Client: The target is PTS system fructose-like EIIB component 3, from Enterobacteriaceae.

Target sequence: MAYLVAVTACVSGVAHTYMAAERLEKLCLLEKWGVSIETQGALGTENRLADEDIRRADVALLITDIELAGAERFEHCRYVQCSIYAFLREPQRVMSAVRKVLSAPQQTHLILE

Starting minibinder: SRKERRKERIRERFKRKFERHERKLEKKLREAIRRGDSKERVREVAENIEAFKRFARNLLEEDFN

Folding the sequences together gives this model.
Amino acid sequence: MAYLVAVTACVSGVAHTYMAAERLEKLCLLEKWGVSIETQGALGTENRLADEDIRRADVALLITDIELAGAERFEHCRYVQCSIYAFLREPQRVMSAVRKVLSAPQQTHLILE
Amino acid sequence: SRKERRKERIRERFKRKFERHERKLEKKLREAIRRGDSKERVREVAENIEAFKRFARNLLEEDFN
Repeated sequence: MAYLVAVTACVSGVAHTYMAAERLEKLCLLEKWGVSIETQGALGTENRLADEDIRRADVALLITDIELAGAERFEHCRYVQCSIYAFLREPQRVMSAVRKVLSAPQQTHLILE
Repeated sequence: SRKERRKERIRERFKRKFERHERKLEKKLREAIRRGDSKERVREVAENIEAFKRFARNLLEEDFN
């Protein structure tokens, strides 16, 4: 059973940050993956990820239109990064990329366009 | 059935989270009005709340299979 940490972040379009977080939570429920999701949006940072959770995560998913606060936290993680728009439009493509990174033989930073 | 009751409990959990976020966004709208933010900013926040409501309705209508 995989454990994912994620950040959703947007400067404008305040609701999209929370839309992405909720879509991801539903997708992880269906995949039977554990997930912890930090949001950085109009309501400030919510559910800030604990360092312990980042260290134990199998993969990070960075769903962001901006430069993340605290992005250095994920330097040593496997991760996938995509825009908010990409995730909301094609969530299954993003989840497929996460599955690939989870099974990769090496630590991978994959940026989806 | 048992499976359908489980799906309904999960759907209800999501609904409660959506309502919580909606309340926070509505508070943001009230604060923008109180601060005297521009009409453009107030409208932008209100439109974001409506977009969130539409998204939440669609997510709840999708199958939880």

Consultant: All structures and binding outcomes here are computed predictions, not laboratory measurements.

Client: What happens with the binder replacements Phe14→Tyr and Glu44→Gly?

Consultant: They give a much poorer predicted binder, with no reliable placement on the target. Phe14, in the first helix, lay against target Glu25 and Lys26, while Glu44, in the second, grazed target Ser12. The added hydroxyl may be awkward to bury, or glycine may loosen its helix.

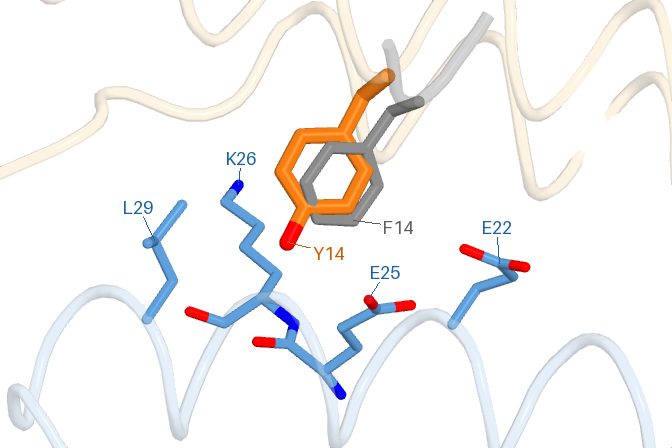
Phe14→Tyr beside target Glu25 and Lys26, with the old side chain gray, the new one orange and target residues blue. Here and below, any dashes link polar atoms that lie close in one sampled model; some don't hold up in repeat predictions, and the text doesn't count them.

Client: How about Asn48→Phe with Phe55→Arg?

Consultant: This step comes out far behind in the prediction. On the second helix, Asn48 rested on target Val14, and Phe55 on target Met19 and Leu88. The new contacts are uncertain, but arginine plausibly suits that greasy patch badly, and a ring at 48 could be too bulky.

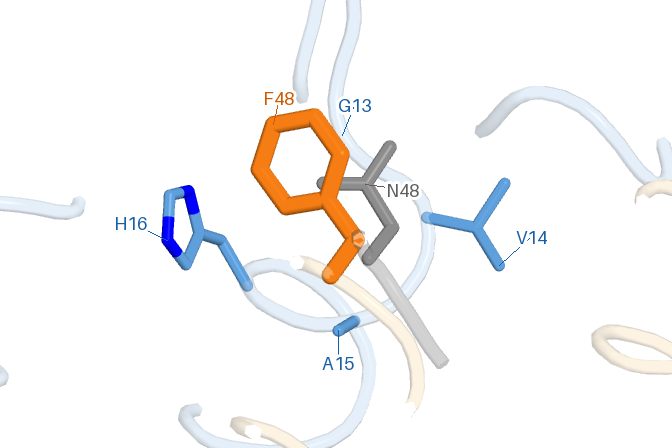
Asn48→Phe near target Val14, Ala15 and His16.

Client: And Phe55→Trp, Glu62→Asp and Asp63→Phe?

Consultant: They are predicted to impair binding severely, leaving no dependable complex. In the binder's tail, Glu62 formed salt bridges with target Arg23 and Lys26, and Asp63 had a backbone hydrogen bond to that lysine. The shorter aspartate may fall short of those charges, while tryptophan may crowd target Met19.

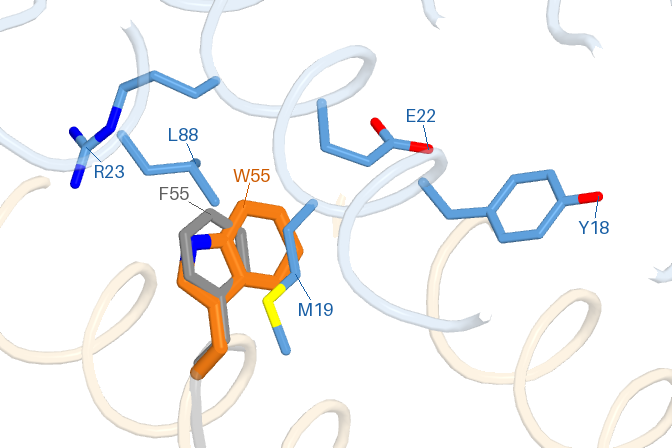
Phe55→Trp, laid onto the earlier design's pose, near target Met19 and Leu88.

Client: What do Phe14→Asn and Asn65→Trp do?

Consultant: The variant is a far poorer predicted binder, and its position is unresolved. Asn65, at the binder's end, only brushed target Leu30. Losing the Phe14 ring, which covered target Glu25 and Lys26, seems the likelier cost, though neither replacement is tested alone.

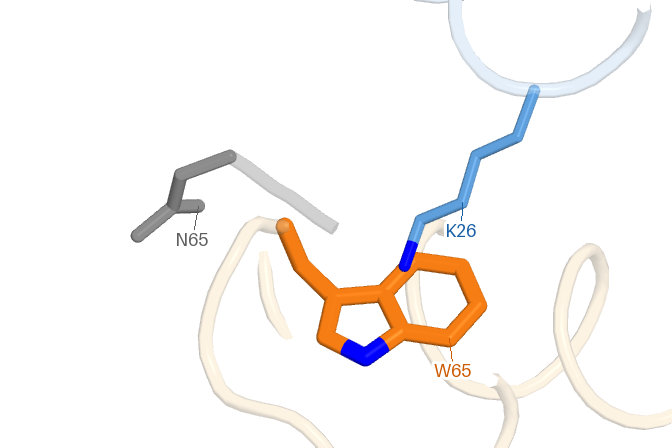
Asn65→Trp, overlaid on the earlier design's pose, with target Lys26.

Client: What about Phe14→Asp, His21→Thr and Asn65→Val?

Consultant: These fall far behind in the prediction, with no trustworthy arrangement. His21, on the first helix, touched target Tyr18 and hydrogen-bonded to target Glu22. Threonine may be too short for that, and aspartate at 14 would bring negative charge near target Glu25.

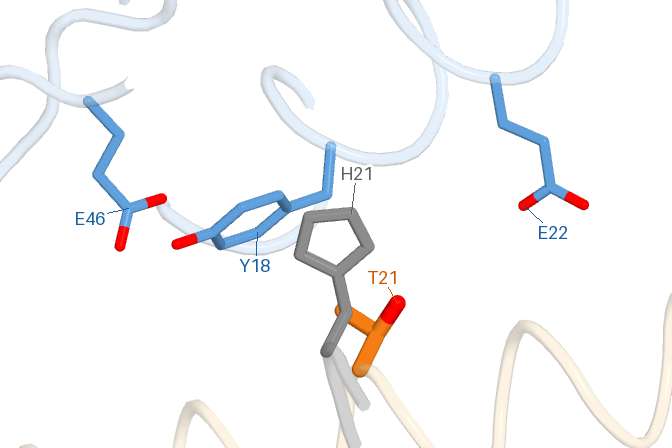
His21→Thr beside target Tyr18 and Glu22.

Client: Suppose Phe14→Gly comes with Glu62→Asp?

Consultant: Predicted binding is badly impaired, and the binder finds no clear seat. Glycine removes the side chain that met target Glu25 and Lys26 and tends to destabilize helices. Shortening Glu62 could also strain its salt bridges.

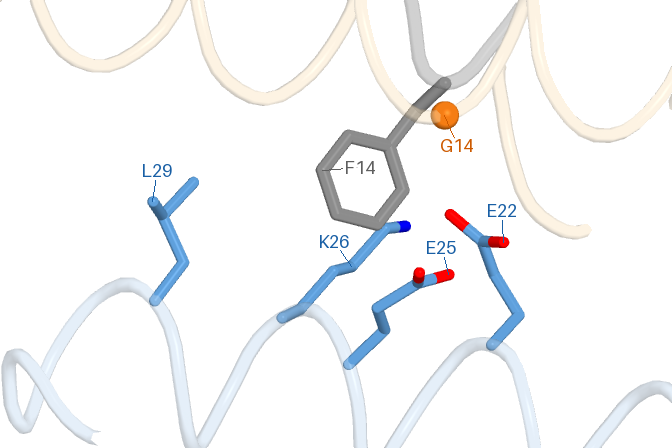
Phe14→Gly near target Glu25, Lys26 and Leu29.

Client: How do Lys17→Tyr and Lys24→Tyr fare?

Consultant: They make a much poorer predicted binder, whose contacts can't be trusted. Both lysines paired the first helix with acids: Lys17 with target Glu22 and Glu25, and Lys24 with target Glu46. Neutral tyrosines cannot form those salt bridges, which may explain the loss.

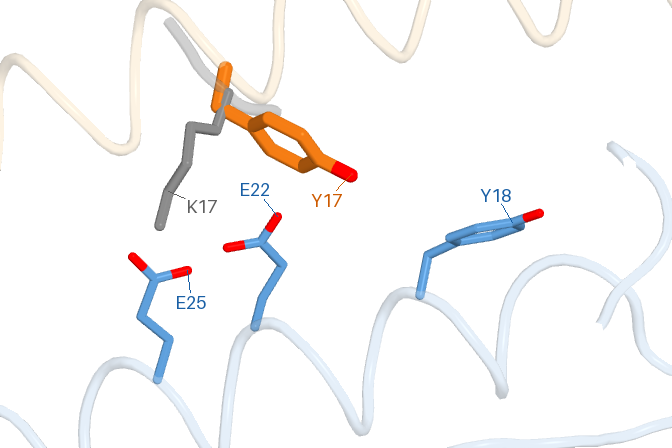
Lys17→Tyr, placed on the earlier design's pose, near target Glu22 and Glu25.

Client: And Lys24→Met with Phe55→Trp?

Consultant: The prediction puts this step far behind, without a convincing complex. Methionine might preserve Lys24's contact with target Leu43, but not its salt bridge to target Glu46. Tryptophan may also be too large for Phe55's place.

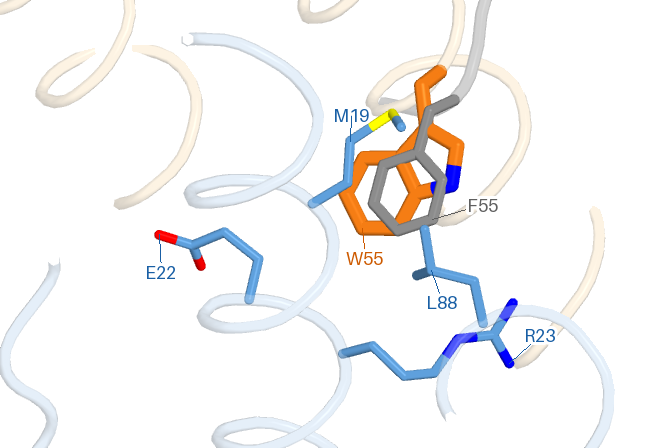
Phe55→Trp beside target Met19, Arg23 and Leu88.

Client: What comes of Lys17→Arg and His21→Ile?

Consultant: This is a far better predicted binder and becomes the best design so far. Arg17 keeps the salt bridge to target Glu22 and lies against target Glu25 instead of bridging to it. Ile21 gives up histidine's hydrogen bond but nestles against target Tyr18 and Glu22, and the binder's Phe64 now reaches target Leu29. Closer packing may be responsible, though neither replacement can take sole credit.

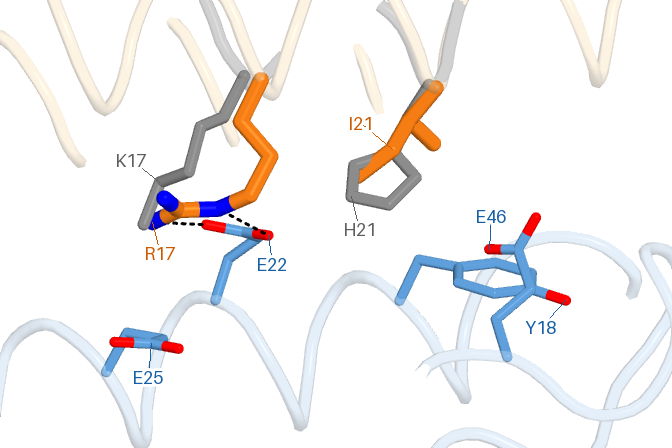
Lys17→Arg and His21→Ile with target Tyr18, Glu22 and Glu25.

Client: From that design, what about Leu25→Tyr and Phe55→Asn?

Consultant: They are predicted to impair binding greatly, and no placement is secure. Leu25, on the first helix, sat against target Tyr18 and Leu43, where tyrosine may not fit. Small, polar asparagine would probably cover target Met19 and Leu88 less well than Phe55.

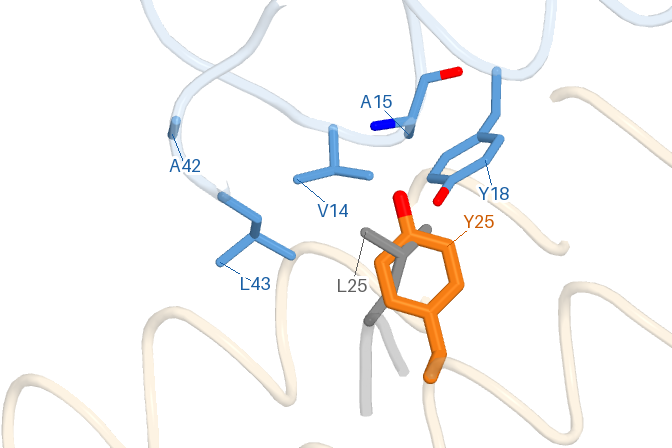
Leu25→Tyr near target Tyr18 and Leu43.

Client: And Asn48→Met, Ala51→Met and Phe55→Glu?

Consultant: The trio lands far behind in the prediction, its geometry uncertain. Asn48 met target Val14, and Ala51 only skimmed target Met19. The methionines add bulk there, while glutamate puts a charge where Phe55 covered nonpolar surface, a likely penalty.

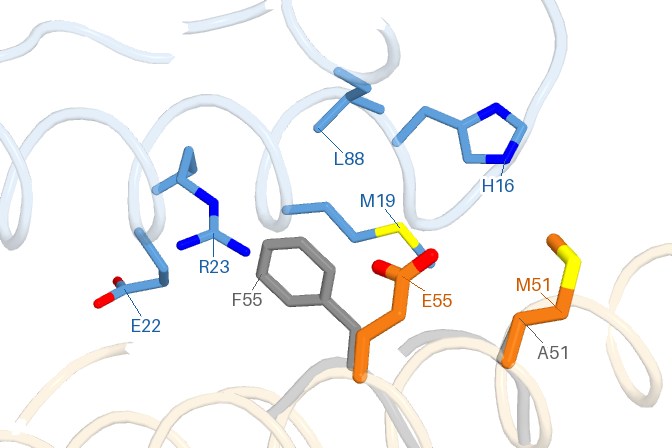
Phe55→Glu and Ala51→Met, laid onto the earlier design's pose, near target His16, Met19 and Leu88.

Client: How about Phe18→Glu with Phe64→Leu?

Consultant: That gives a much poorer predicted binder. Phe18, on the first helix, leaned on target Glu22; Glu18 still does, but the like charges probably repel. In the tail, Leu64 only grazes target Lys26 and Leu29, which phenylalanine covered, and Asp63 loses its backbone hydrogen bond to that lysine.

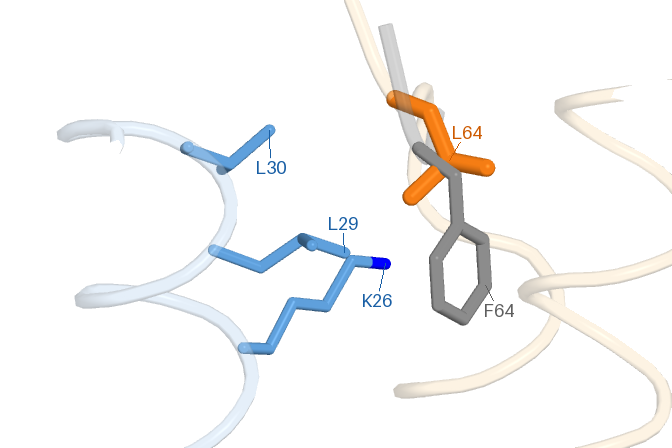
Phe64→Leu beside target Lys26, Leu29 and Leu30.

Client: What if Leu25→Tyr accompanies Phe55→Tyr?

Consultant: Predicted binding is sharply impaired, with no credible placement. Both replacements bring hydroxyls to largely nonpolar contacts, around target Leu43 and Met19 respectively. Since Leu25→Tyr could account for the loss by itself, tyrosine at 55 can't be judged separately.

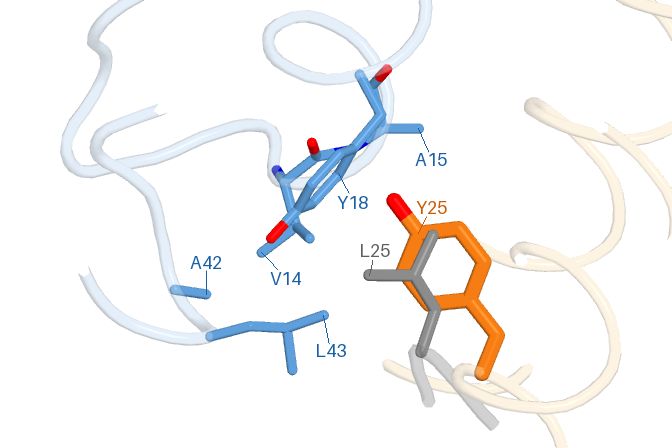
Leu25→Tyr among target Val14, Tyr18 and Leu43.

Client: What do Lys28→Val and Glu62→Trp do?

Consultant: They come out about level in the prediction and aren't kept. Val28, on the first helix, retains lysine's contact with target Leu43 and adds target Ala42. Trp62 rests on target Lys26 but loses the salt bridges to it and to target Arg23. Other contacts shift too, so gains and losses may cancel.

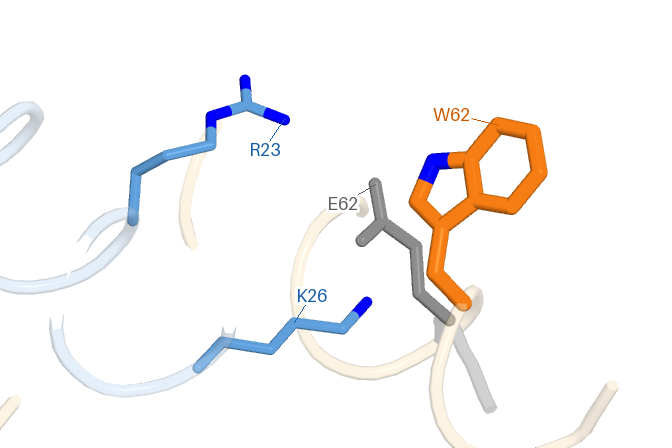
Glu62→Trp with target Arg23 and Lys26.

Client: And Phe14→Tyr with Asp63→Asn?

Consultant: The pair yields a far poorer predicted binder with no settled position. Phe14 covered target Glu25, Lys26 and Leu29, and its replacement is again suspect. Asparagine could keep Asp63's backbone hydrogen bond, but removes a negative charge near target Lys26.

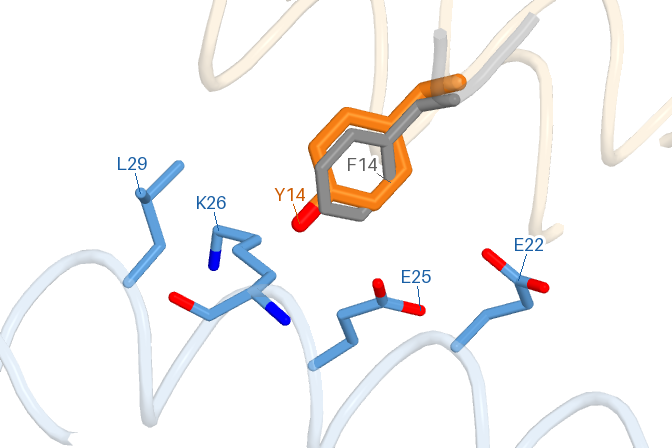
Phe14→Tyr against target Glu25, Lys26 and Leu29.

Client: How do Lys28→Tyr and Ala51→Glu fare?

Consultant: They are predicted to improve binding, and both carry forward. Where lysine touched only target Leu43, Tyr28 also spreads over target Val14 and Ala42. Glu51 hydrogen-bonds to target His16 and presses on target Met19, which alanine scarcely reached. These gains apparently outweigh the contacts lost by Phe55 with target Leu88 and by Phe64 with target Leu29.

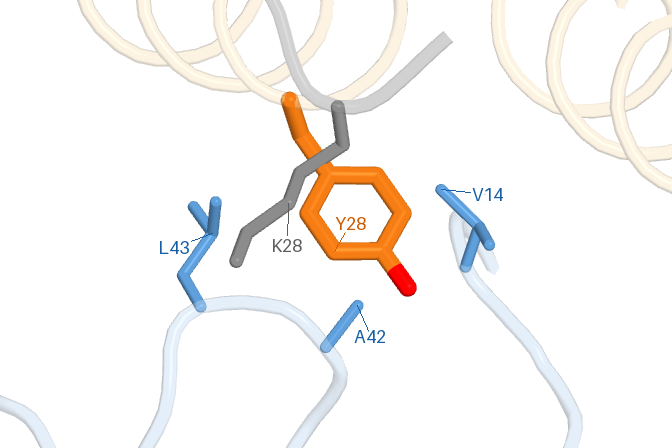
Lys28→Tyr beside target Val14, Ala42 and Leu43.

Client: What about Ile21→His, Val42→Ile and Phe52→Leu?

Consultant: In the prediction, this step comes out ahead of the best design so far, and is kept. His21 regains its hydrogen bond to target Glu22 while still touching target Tyr18. On the second helix, position 42 makes no lasting target contact either way, and Leu52 merely brushes target Tyr18 and Met19, where Phe52 sat firmly. The binder's Leu25 shifts from target Leu43 to target Val14 and Ala15. The hydrogen bond and repacking may help, but the contacts don't single out a cause.

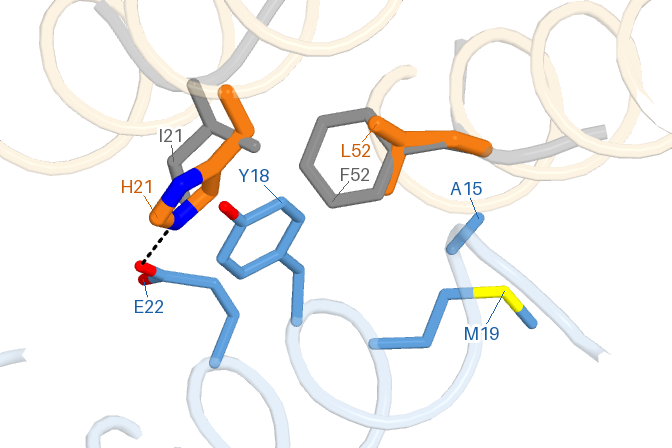
Ile21→His and Phe52→Leu with target Tyr18, Met19 and Glu22.

Client: Which design is best overall?

Consultant: That last one, a far better predicted binder than the start, with a confidently modelled interface. It carries Lys17→Arg, Lys28→Tyr, Val42→Ile, Ala51→Glu and Phe52→Leu.

Final sequence: SRKERRKERIRERFKRRFERHERKLEKYLREAIRRGDSKERIREVAENIEELKRFARNLLEEDFN

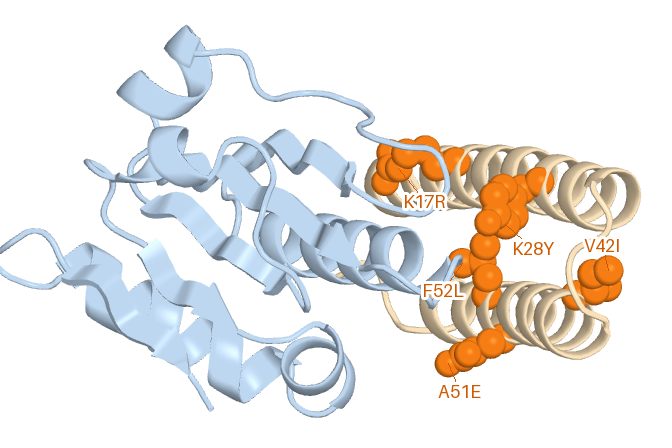
The final complex, with the target pale blue, the binder pale orange and side chains that differ from the start as orange spheres.

Client: So what does this target want from a binder?

Consultant: Replacements always came in groups, so individual preferences are inferences. On the first helix, the predictions favor phenylalanines at 14 and 18, positive Arg17 and Lys24 facing target Glu22 and Glu46, and Leu25 and Tyr28 over the nonpolar surface around target Val14. Position 21 accommodates histidine or isoleucine against target Tyr18.

On the second helix, they favor Glu51 as a hydrogen-bond partner for target His16, Phe55 over target Met19, and Leu59 along target Glu22, Arg23 and Lys26; leucine suffices at 52. The tail holds target Lys26 through backbone hydrogen bonds and Phe64, while Glu62's salt bridges appear negotiable.

The predictions argue against replacing Phe14 or Phe55, putting tyrosine at 25, removing the positive charges at 17 and 24, or setting an acid beside target Glu22.